# Minibinder design against a Clostridium metal-dependent transcriptional regulator

The target was a metal-dependent transcriptional regulator from Clostridium, possibly a single domain of it.

Target sequence: MQLSKSQAHYIKAIYELSLDRGSVRVIDIANKLSVSKASASLAVSRLTSKGLLFRDLQRRVFLTQIGEREVIRLLDKFELLLWLLVTILGVNSEAAKQDACSMTYLLSKESICAICCFIKKEAYERSLCIRCPVTSQVCCQSISG

Starting binder: QSAEWLTIAGMIAQLIPDPKARAKVRLALLNSTDPEKPLAVARKEFKDVNPEYVERLIQLAFNADDPEAREEARRVYEEGLARQ

Here is the predicted structure of the unmutated complex.
Amino acid sequence: MQLSKSQAHYIKAIYELSLDRGSVRVIDIANKLSVSKASASLAVSRLTSKGLLFRDLQRRVFLTQIGEREVIRLLDKFELLLWLLVTILGVNSEAAKQDACSMTYLLSKESICAICCFIKKEAYERSLCIRCPVTSQVCCQSISG
Amino acid sequence: QSAEWLTIAGMIAQLIPDPKARAKVRLALLNSTDPEKPLAVARKEFKDVNPEYVERLIQLAFNADDPEAREEARRVYEEGLARQ
């Protein structure tokens, strides 16, 4: 599923809030992201129409199963790119976080797969494994995420 | 978040086979400057299974600059892998 940078930030924020509390409301999202309640409400409506969120009668916001999977994929990509930039390339951690965040939704599946395979080889030589955000049948042989 | 921290974070992820639990713990680690919240998340996610190796690695991750902590993290990780 293709998400804008803004939509990815919203769905990630909603996931984070749901870990701290059992329910999430639009005001909680607005406060966390430092945006207006109107902006947060619009973003929630758009993500709901994509099938990533749903609301109950008490106006609590929830991730659907699809929404949760999308967040997990975004986090896997972010961690993969962060590992590449910091551990392999030696990029400063603050710059790496910013770049990994930006790269997460710019890179094609093919590029992410190639990075995963490269890092898997490096991790094998260092006795570490990083979860590939793409399925194992793409290019990661016996390691799956 | 240093290369040393990321190494221990990778060890933690390897010891959590369930993708949902893994994502929750990883997110808590990324958003924290101390182990308190990541530990609380791990305990909630593993209430039916003893997470002792994961909890110890979480504590060590926030002390990753210490070579003794990194050495202990390696030992804990190897034990956790052997017990899976």
């Amino acid at each position: 599923m293709q998400l804008s940078k803004s939509q990815a930030h919203y769905i990630k924020a909603i996931y984070e809030l749901s870990l701290d509390r059992g329910s999430v409301r639009v005001i909680d999202i607005a406060n966390k992201l430092s945006v207006s309640k109107a902006s947060a409400s619009l973003a929630v409506s758009r993500l709901t129409s994509k099938g990533l969120l749903f609301r109950d009668l008490q106006r609590r916001v929830f991730l659907t199963q699809i929404g949760e999977r999308e967040v997990i994929r975004l986090l896997d990509k972010f961690e993969l790119l962060l590992w590449l930039l910091v551990t392999i390339l030696g990029v400063n951690s603050e710059a790496a976080k910013q770049d990994a965040c930006s790269m997460t939704y710019l890179l094609s599946k093919e590029s992410i797969c190639a990075i995963c395979c490269f890092i898997k080889k490096e991790a094998y030589e260092r006795s570490l494994c990083i979860r590939c955000p793409v399925t194992s049948q793409v290019c990661c042989q016996s390691i799956s995420g | 978040q240093s290369a040393e921290w990321l190494t221990i974070a990778g060890m933690i992820a390897q010891l959590i086979p369930d993708p949902k639990a893994r994502a929750k713990v990883r997110l808590a680690l990324l958003n924290s400057t101390d182990p308190e919240k990541p530990l609380a998340v791990a305990r909630k996610e593993f209430k039916d299974v003893n997470p002792e190796y994961v909890e110890r690695l979480i504590q060590l991750a926030f002390n990753a600059d210490d070579p003794e902590a990194r050495e202990e993290a390696r030992r804990v990780y190897e034990e956790g892998l052997a017990r899976q």

All structures and binding outcomes here came from computer models, and none was measured.

## The binder's first two helices

The first design combined Ala3 to Ile with Ala23 to Gly and was predicted to bind worse than the starting binder, the initial baseline. Ala3 had grazed target Val86, and Ala23 target Tyr15, Ile72 and Leu75. The variant could not be placed reliably on the target. Glycine may have loosened helix 2, but neither mutation was tested alone.

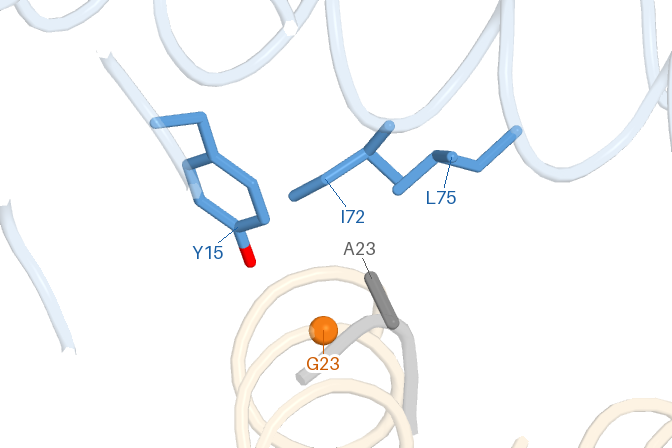
Ala23 to Gly near target Tyr15, Ile72 and Leu75, with the old side chain gray, the new one orange and target residues blue. Each close-up shows one of several predicted models, with close polar atoms joined by dashes; the discussion ignores those that don't recur across predictions.

Pro19 to Phe, Arg26 to His and Tyr77 to Asp together were also predicted to bind worse, with no dependable pose. Arg26 had formed a salt bridge with target Glu79, which the shorter, mostly neutral histidine would struggle to keep. Pro19 and Tyr77 had only brushed the target.

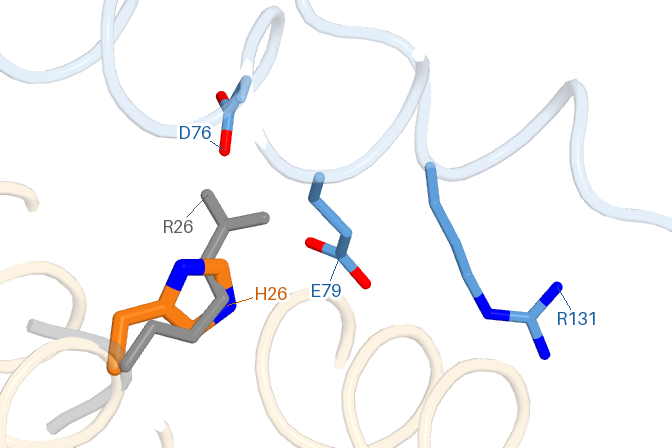
Arg26 to His near target Asp76, Glu79 and Arg131.

Predicted binding fell with Lys20 to Ala, Leu27 to Ala and Lys37 to Ile, and the placement was again uncertain. The two lysines had paired with target Glu68 and Asp20, respectively, while Leu27 had rested against target Tyr15, Glu16, Leu19 and Leu75. Losing the charges, the hydrophobic bulk or both could account for this.

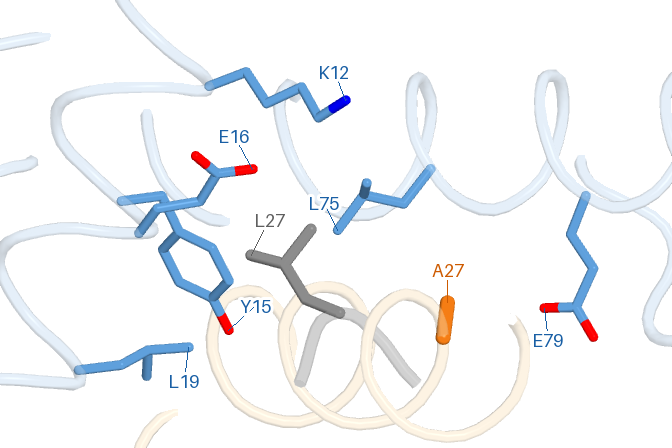
Leu27 to Ala, with the variant laid onto the earlier pose, near target Tyr15, Glu16, Leu19 and Leu75.

Lys20 to Tyr alone was predicted to bind worse. The lysine had lain along target Glu68 and formed a salt bridge with it. Neutral tyrosine gave no trustworthy pose, suggesting that the charge pair mattered.

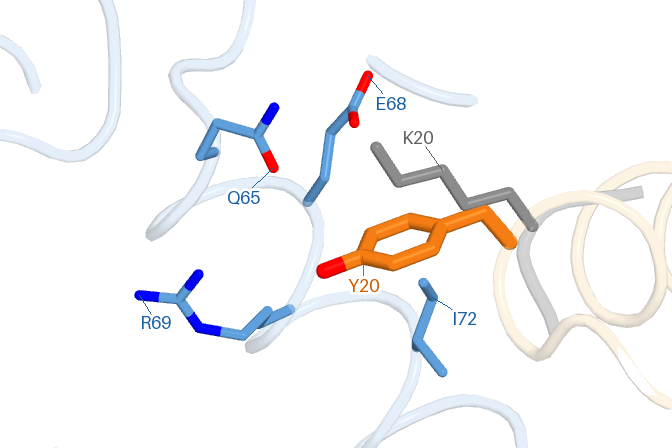
Lys20 to Tyr near target Glu68, Arg69 and Ile72.

A design with Ala3 to Leu and Ile16 to Leu was predicted to bind worse and had no clear binding position. The original residues had only skimmed target Val86 and Arg131, respectively, which explained little. The starting binder remained the baseline.

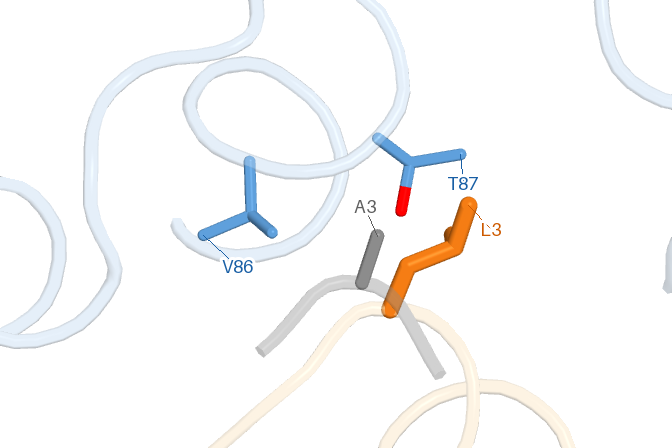
Ala3 to Leu near target Val86 and Thr87.

## The surface around target Phe78 and Trp83

Leu30 to Met, in helix 2, was predicted to bind better and became the baseline. Neither side chain touched the target consistently, so local contacts did not explain the gain. Elsewhere, binder Arg74 acquired a hydrogen bond to the backbone of target Arg126.

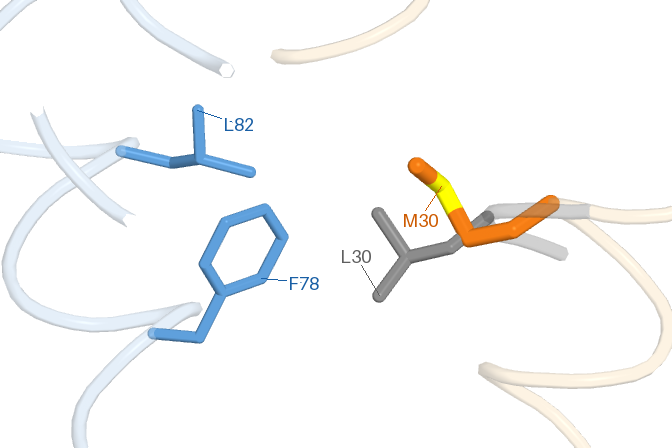
Leu30 to Met near target Phe78 and Leu82.

With Gly10 to Leu, Arg26 to Met and Glu78 to Lys, the binder was predicted to bind far better, and all three were carried forward. Gly10 had hardly reached target Trp83, whereas leucine settled against both Trp83 and Leu82. Met26 gave up the salt bridge but lay against target Phe78 and Glu79, and that glutamate gained binder Arg22 and Gln14 as polar partners. In helix 5, Lys78 exchanged contact with target Ser127 for a faint touch on Glu125. Better hydrophobic coverage was a plausible cause, though no mutation was isolated.

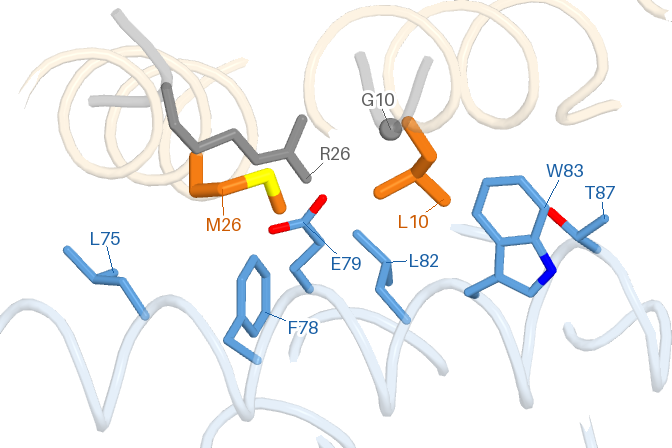
Arg26 to Met and Gly10 to Leu near target Phe78, Glu79, Leu82 and Trp83.

## Helix 5 and the central contacts

Arg74 to Leu was predicted to bind worse. The arginine no longer had a lasting contact in this baseline, and leucine only grazed target Leu128. The cost may have been indirect: in helix 1, Thr7 lost its packing with target Thr87, Met11 its contact with target Trp83, and Gln14 its hydrogen bond to target Glu79.

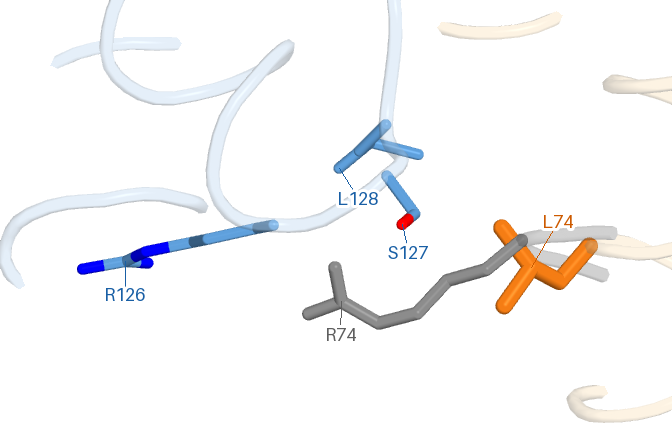
Arg74 to Leu near target Arg126, Ser127 and Leu128.

Combining Leu10 to Val, Ala23 to Leu and Lys78 to Arg gave a design predicted to bind far worse, with no reliable pose. Valine may have been too short to cover target Leu82 and Trp83, and leucine may have crowded the space by target Tyr15, Ile72 and Leu75. Lys78 had been marginal to the interface.

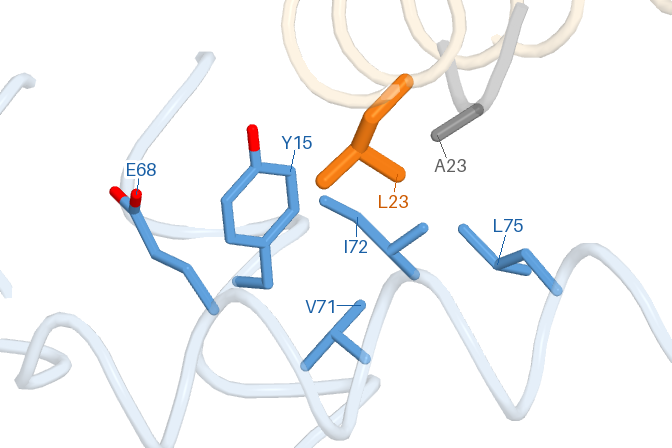
Ala23 to Leu near target Tyr15, Ile72 and Leu75.

Arg74 to Leu, this time with Tyr77 to Ser, was again predicted to bind worse. Leu74 now leaned on target Leu128, but the small serine lost tyrosine's contact with target Trp83. The same helix 1 contacts vanished as with Leu74 alone, so the serine's share was unclear.

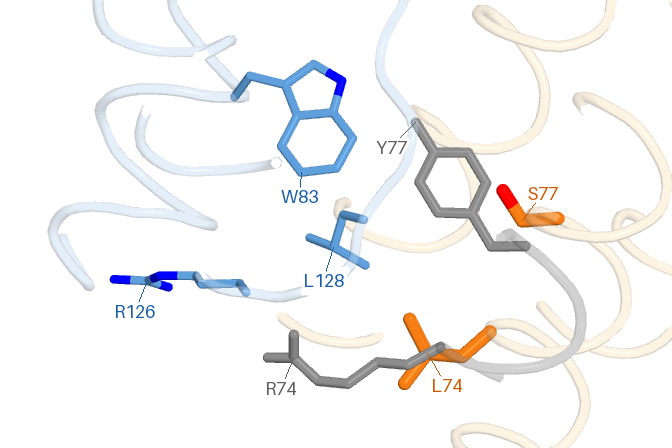
Tyr77 to Ser and Arg74 to Leu near target Trp83, Arg126 and Leu128.

## Helix 1 and target Glu79

Gln14 to Ala lowered predicted binding. Glutamine had hydrogen-bonded to target Glu79 and rested on Ile130, while alanine offered only a backbone hydrogen bond to target Arg131. The binder shifted, and Leu10 came away from target Leu82, suggesting that glutamine helped position the helix.

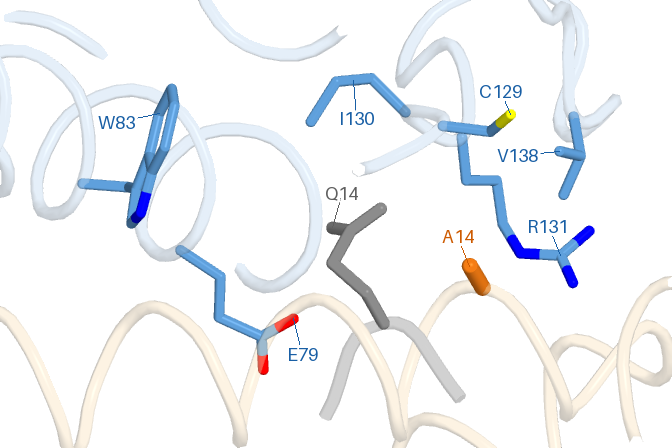
Gln14 to Ala near target Glu79, Ile130 and Arg131.

The design carrying Ala3 to Trp, Thr7 to Phe and Ile16 to Ser was predicted to bind far worse and could not be positioned with confidence. Thr7 had nestled against target Thr87 and hydrogen-bonded to it, a bond phenylalanine's side chain cannot make. Ala3 and Ile16 had been peripheral, and the new aromatic rings may have crowded the interface.

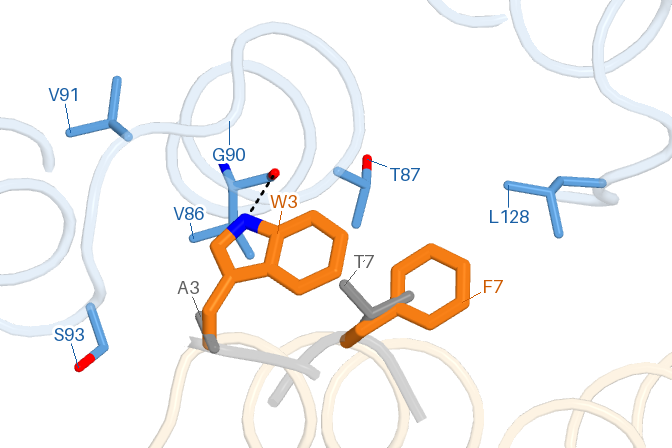
Thr7 to Phe and Ala3 to Trp near target Val86, Thr87 and Ser93.

Gln14 to His was predicted to bind far worse. Histidine touched target Trp83, Cys129 and Ile130 and hydrogen-bonded to the Cys129 backbone. However, target Glu79 lost both its hydrogen bond from position 14 and its salt bridge with binder Arg22, and the new contacts apparently did not compensate.

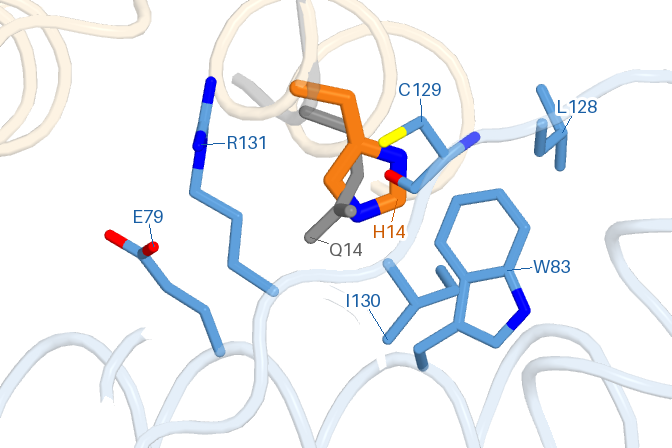
Gln14 to His near target Glu79, Trp83, Cys129 and Ile130.

Predicted binding dropped sharply with Leu10 to Glu, Met26 to Arg and Leu81 to Asn, and the pose moved. Glu10 left target Leu82 and Trp83 for Leu128, bringing a negative charge near target Glu79. Arg26 formed a salt bridge with target Asp76 but lost Phe78, and Asn81 gave up target Leu128. Charge repulsion and lost hydrophobic contact probably both contributed.

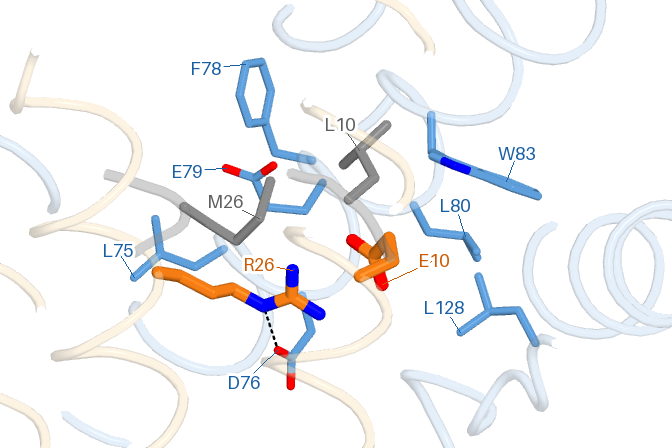
Leu10 to Glu and Met26 to Arg near target Asp76, Phe78, Glu79 and Trp83.

Gln14 to Tyr, Lys24 to Arg and Met30 to Ala together were predicted to bind far worse. Tyr14 met target Trp83 but, like alanine and histidine, made no hydrogen bond to Glu79. Arg24 kept the contact with target Leu19. Met30 had by now reached target Lys12, Phe78 and Cys101, which alanine did not, and Met26 also lost its hold on target Phe78 and Glu79.

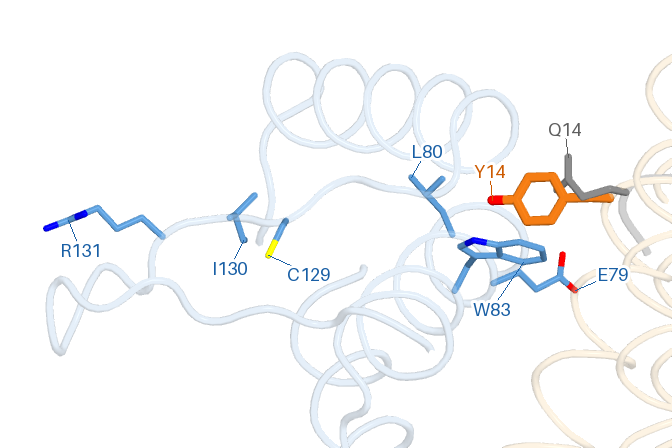
Gln14 to Tyr near target Glu79, Trp83 and Ile130.

## Helix 2 and binder position 81

A design with Lys20 to Leu, Leu27 to Val and Leu81 to Lys was predicted to bind worse. Leu20 touched target Glu68 and Ile72 but could not form the salt bridge, a possible cause given the earlier tyrosine result. Val27 exchanged target Lys12 for Leu19, and Lys81 moved from target Leu128 to Cys129.

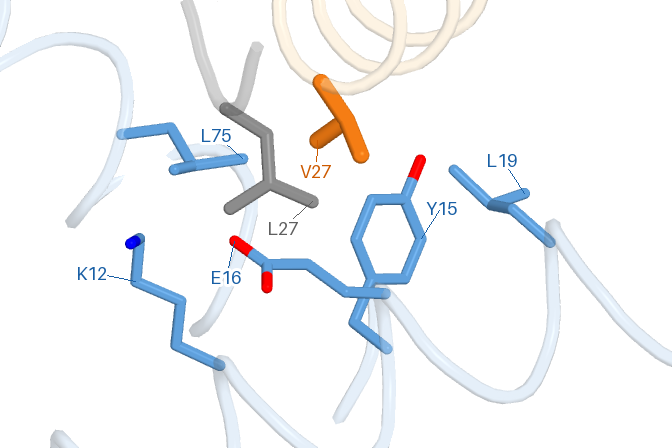
Leu27 to Val near target Lys12, Tyr15, Glu16, Leu19 and Leu75.

Leu29 to Met was predicted to bind worse. The residue's backbone hydrogen bond to target Lys97 disappeared, as did the bonds from binder Gln14 and Arg22 to target Glu79. Since methionine had no persistent contact, it probably acted through the binder's shape or seating.

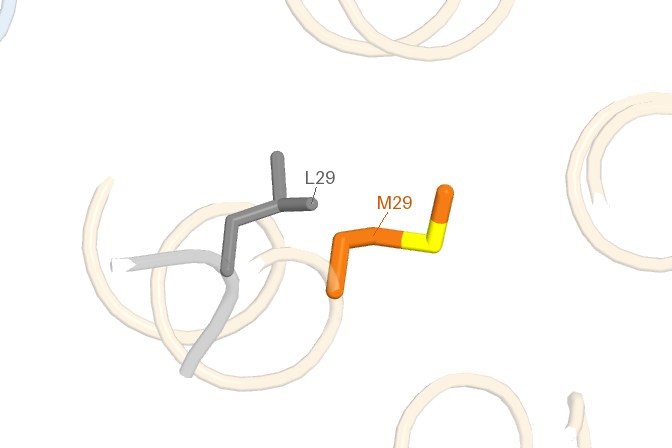
Leu29 to Met, with the old binder laid onto the new pose and no target residue close enough to draw.

Leu29 to Val with Leu81 to Arg was predicted to bind better, and both were kept. Val29 preserved the backbone bond to target Lys97, and binder Ala23 drew closer to target Ile72. Arg81 lost contact with target Leu128 and sat near the like-charged Arg131, so the contacts did not readily explain the gain or credit either mutation.

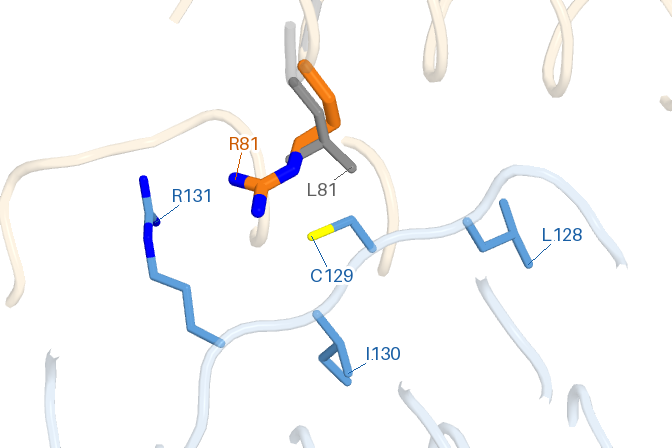
Leu81 to Arg near target Leu128, Cys129, Ile130 and Arg131.

## What the target wants from a binder

That design was the best overall, with a confidently modelled interface, and was predicted to bind far better than the start. It carried Leu10, Met26, Val29, Met30, Lys78 and Arg81.

Final binder: QSAEWLTIALMIAQLIPDPKARAKVMLAVMNSTDPEKPLAVARKEFKDVNPEYVERLIQLAFNADDPEAREEARRVYKEGRARQ

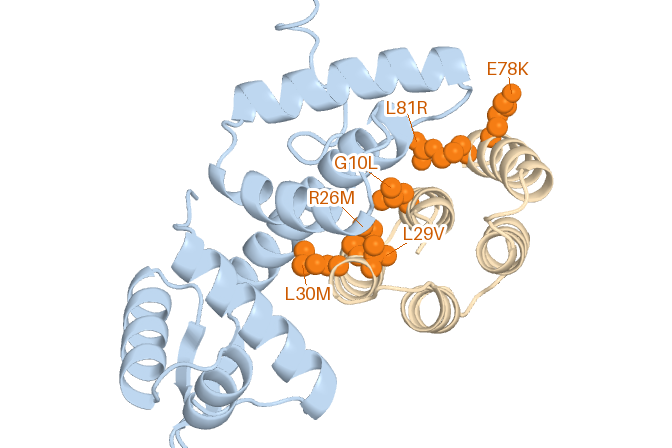
The final complex, with the target pale blue, the binder pale orange and side chains that differ from the start as orange spheres.

The predictions favored medium-sized hydrophobic side chains at the center: binder Leu10 against target Leu82 and Trp83, Met26 and Met30 against target Phe78, and Leu27 against target Tyr15 and Leu75. Binder Tyr77 added an aromatic contact with target Trp83 and Leu128. Much of this evidence came from combined mutations.

They also favored specific polar partners: binder Gln14 and Arg22 for target Glu79, Lys20 for target Glu68, and Thr7 for target Thr87. Single mutations supported Gln14 and Lys20 most directly.

Designs fared worse in prediction when they replaced Gln14 or Lys20, shortened the central hydrophobic residues, put an acid at position 10, or enlarged Ala3 or Ala23. Leu74 and Met29 were also disfavored, showing that even positions with little target contact could disturb the modelled interface.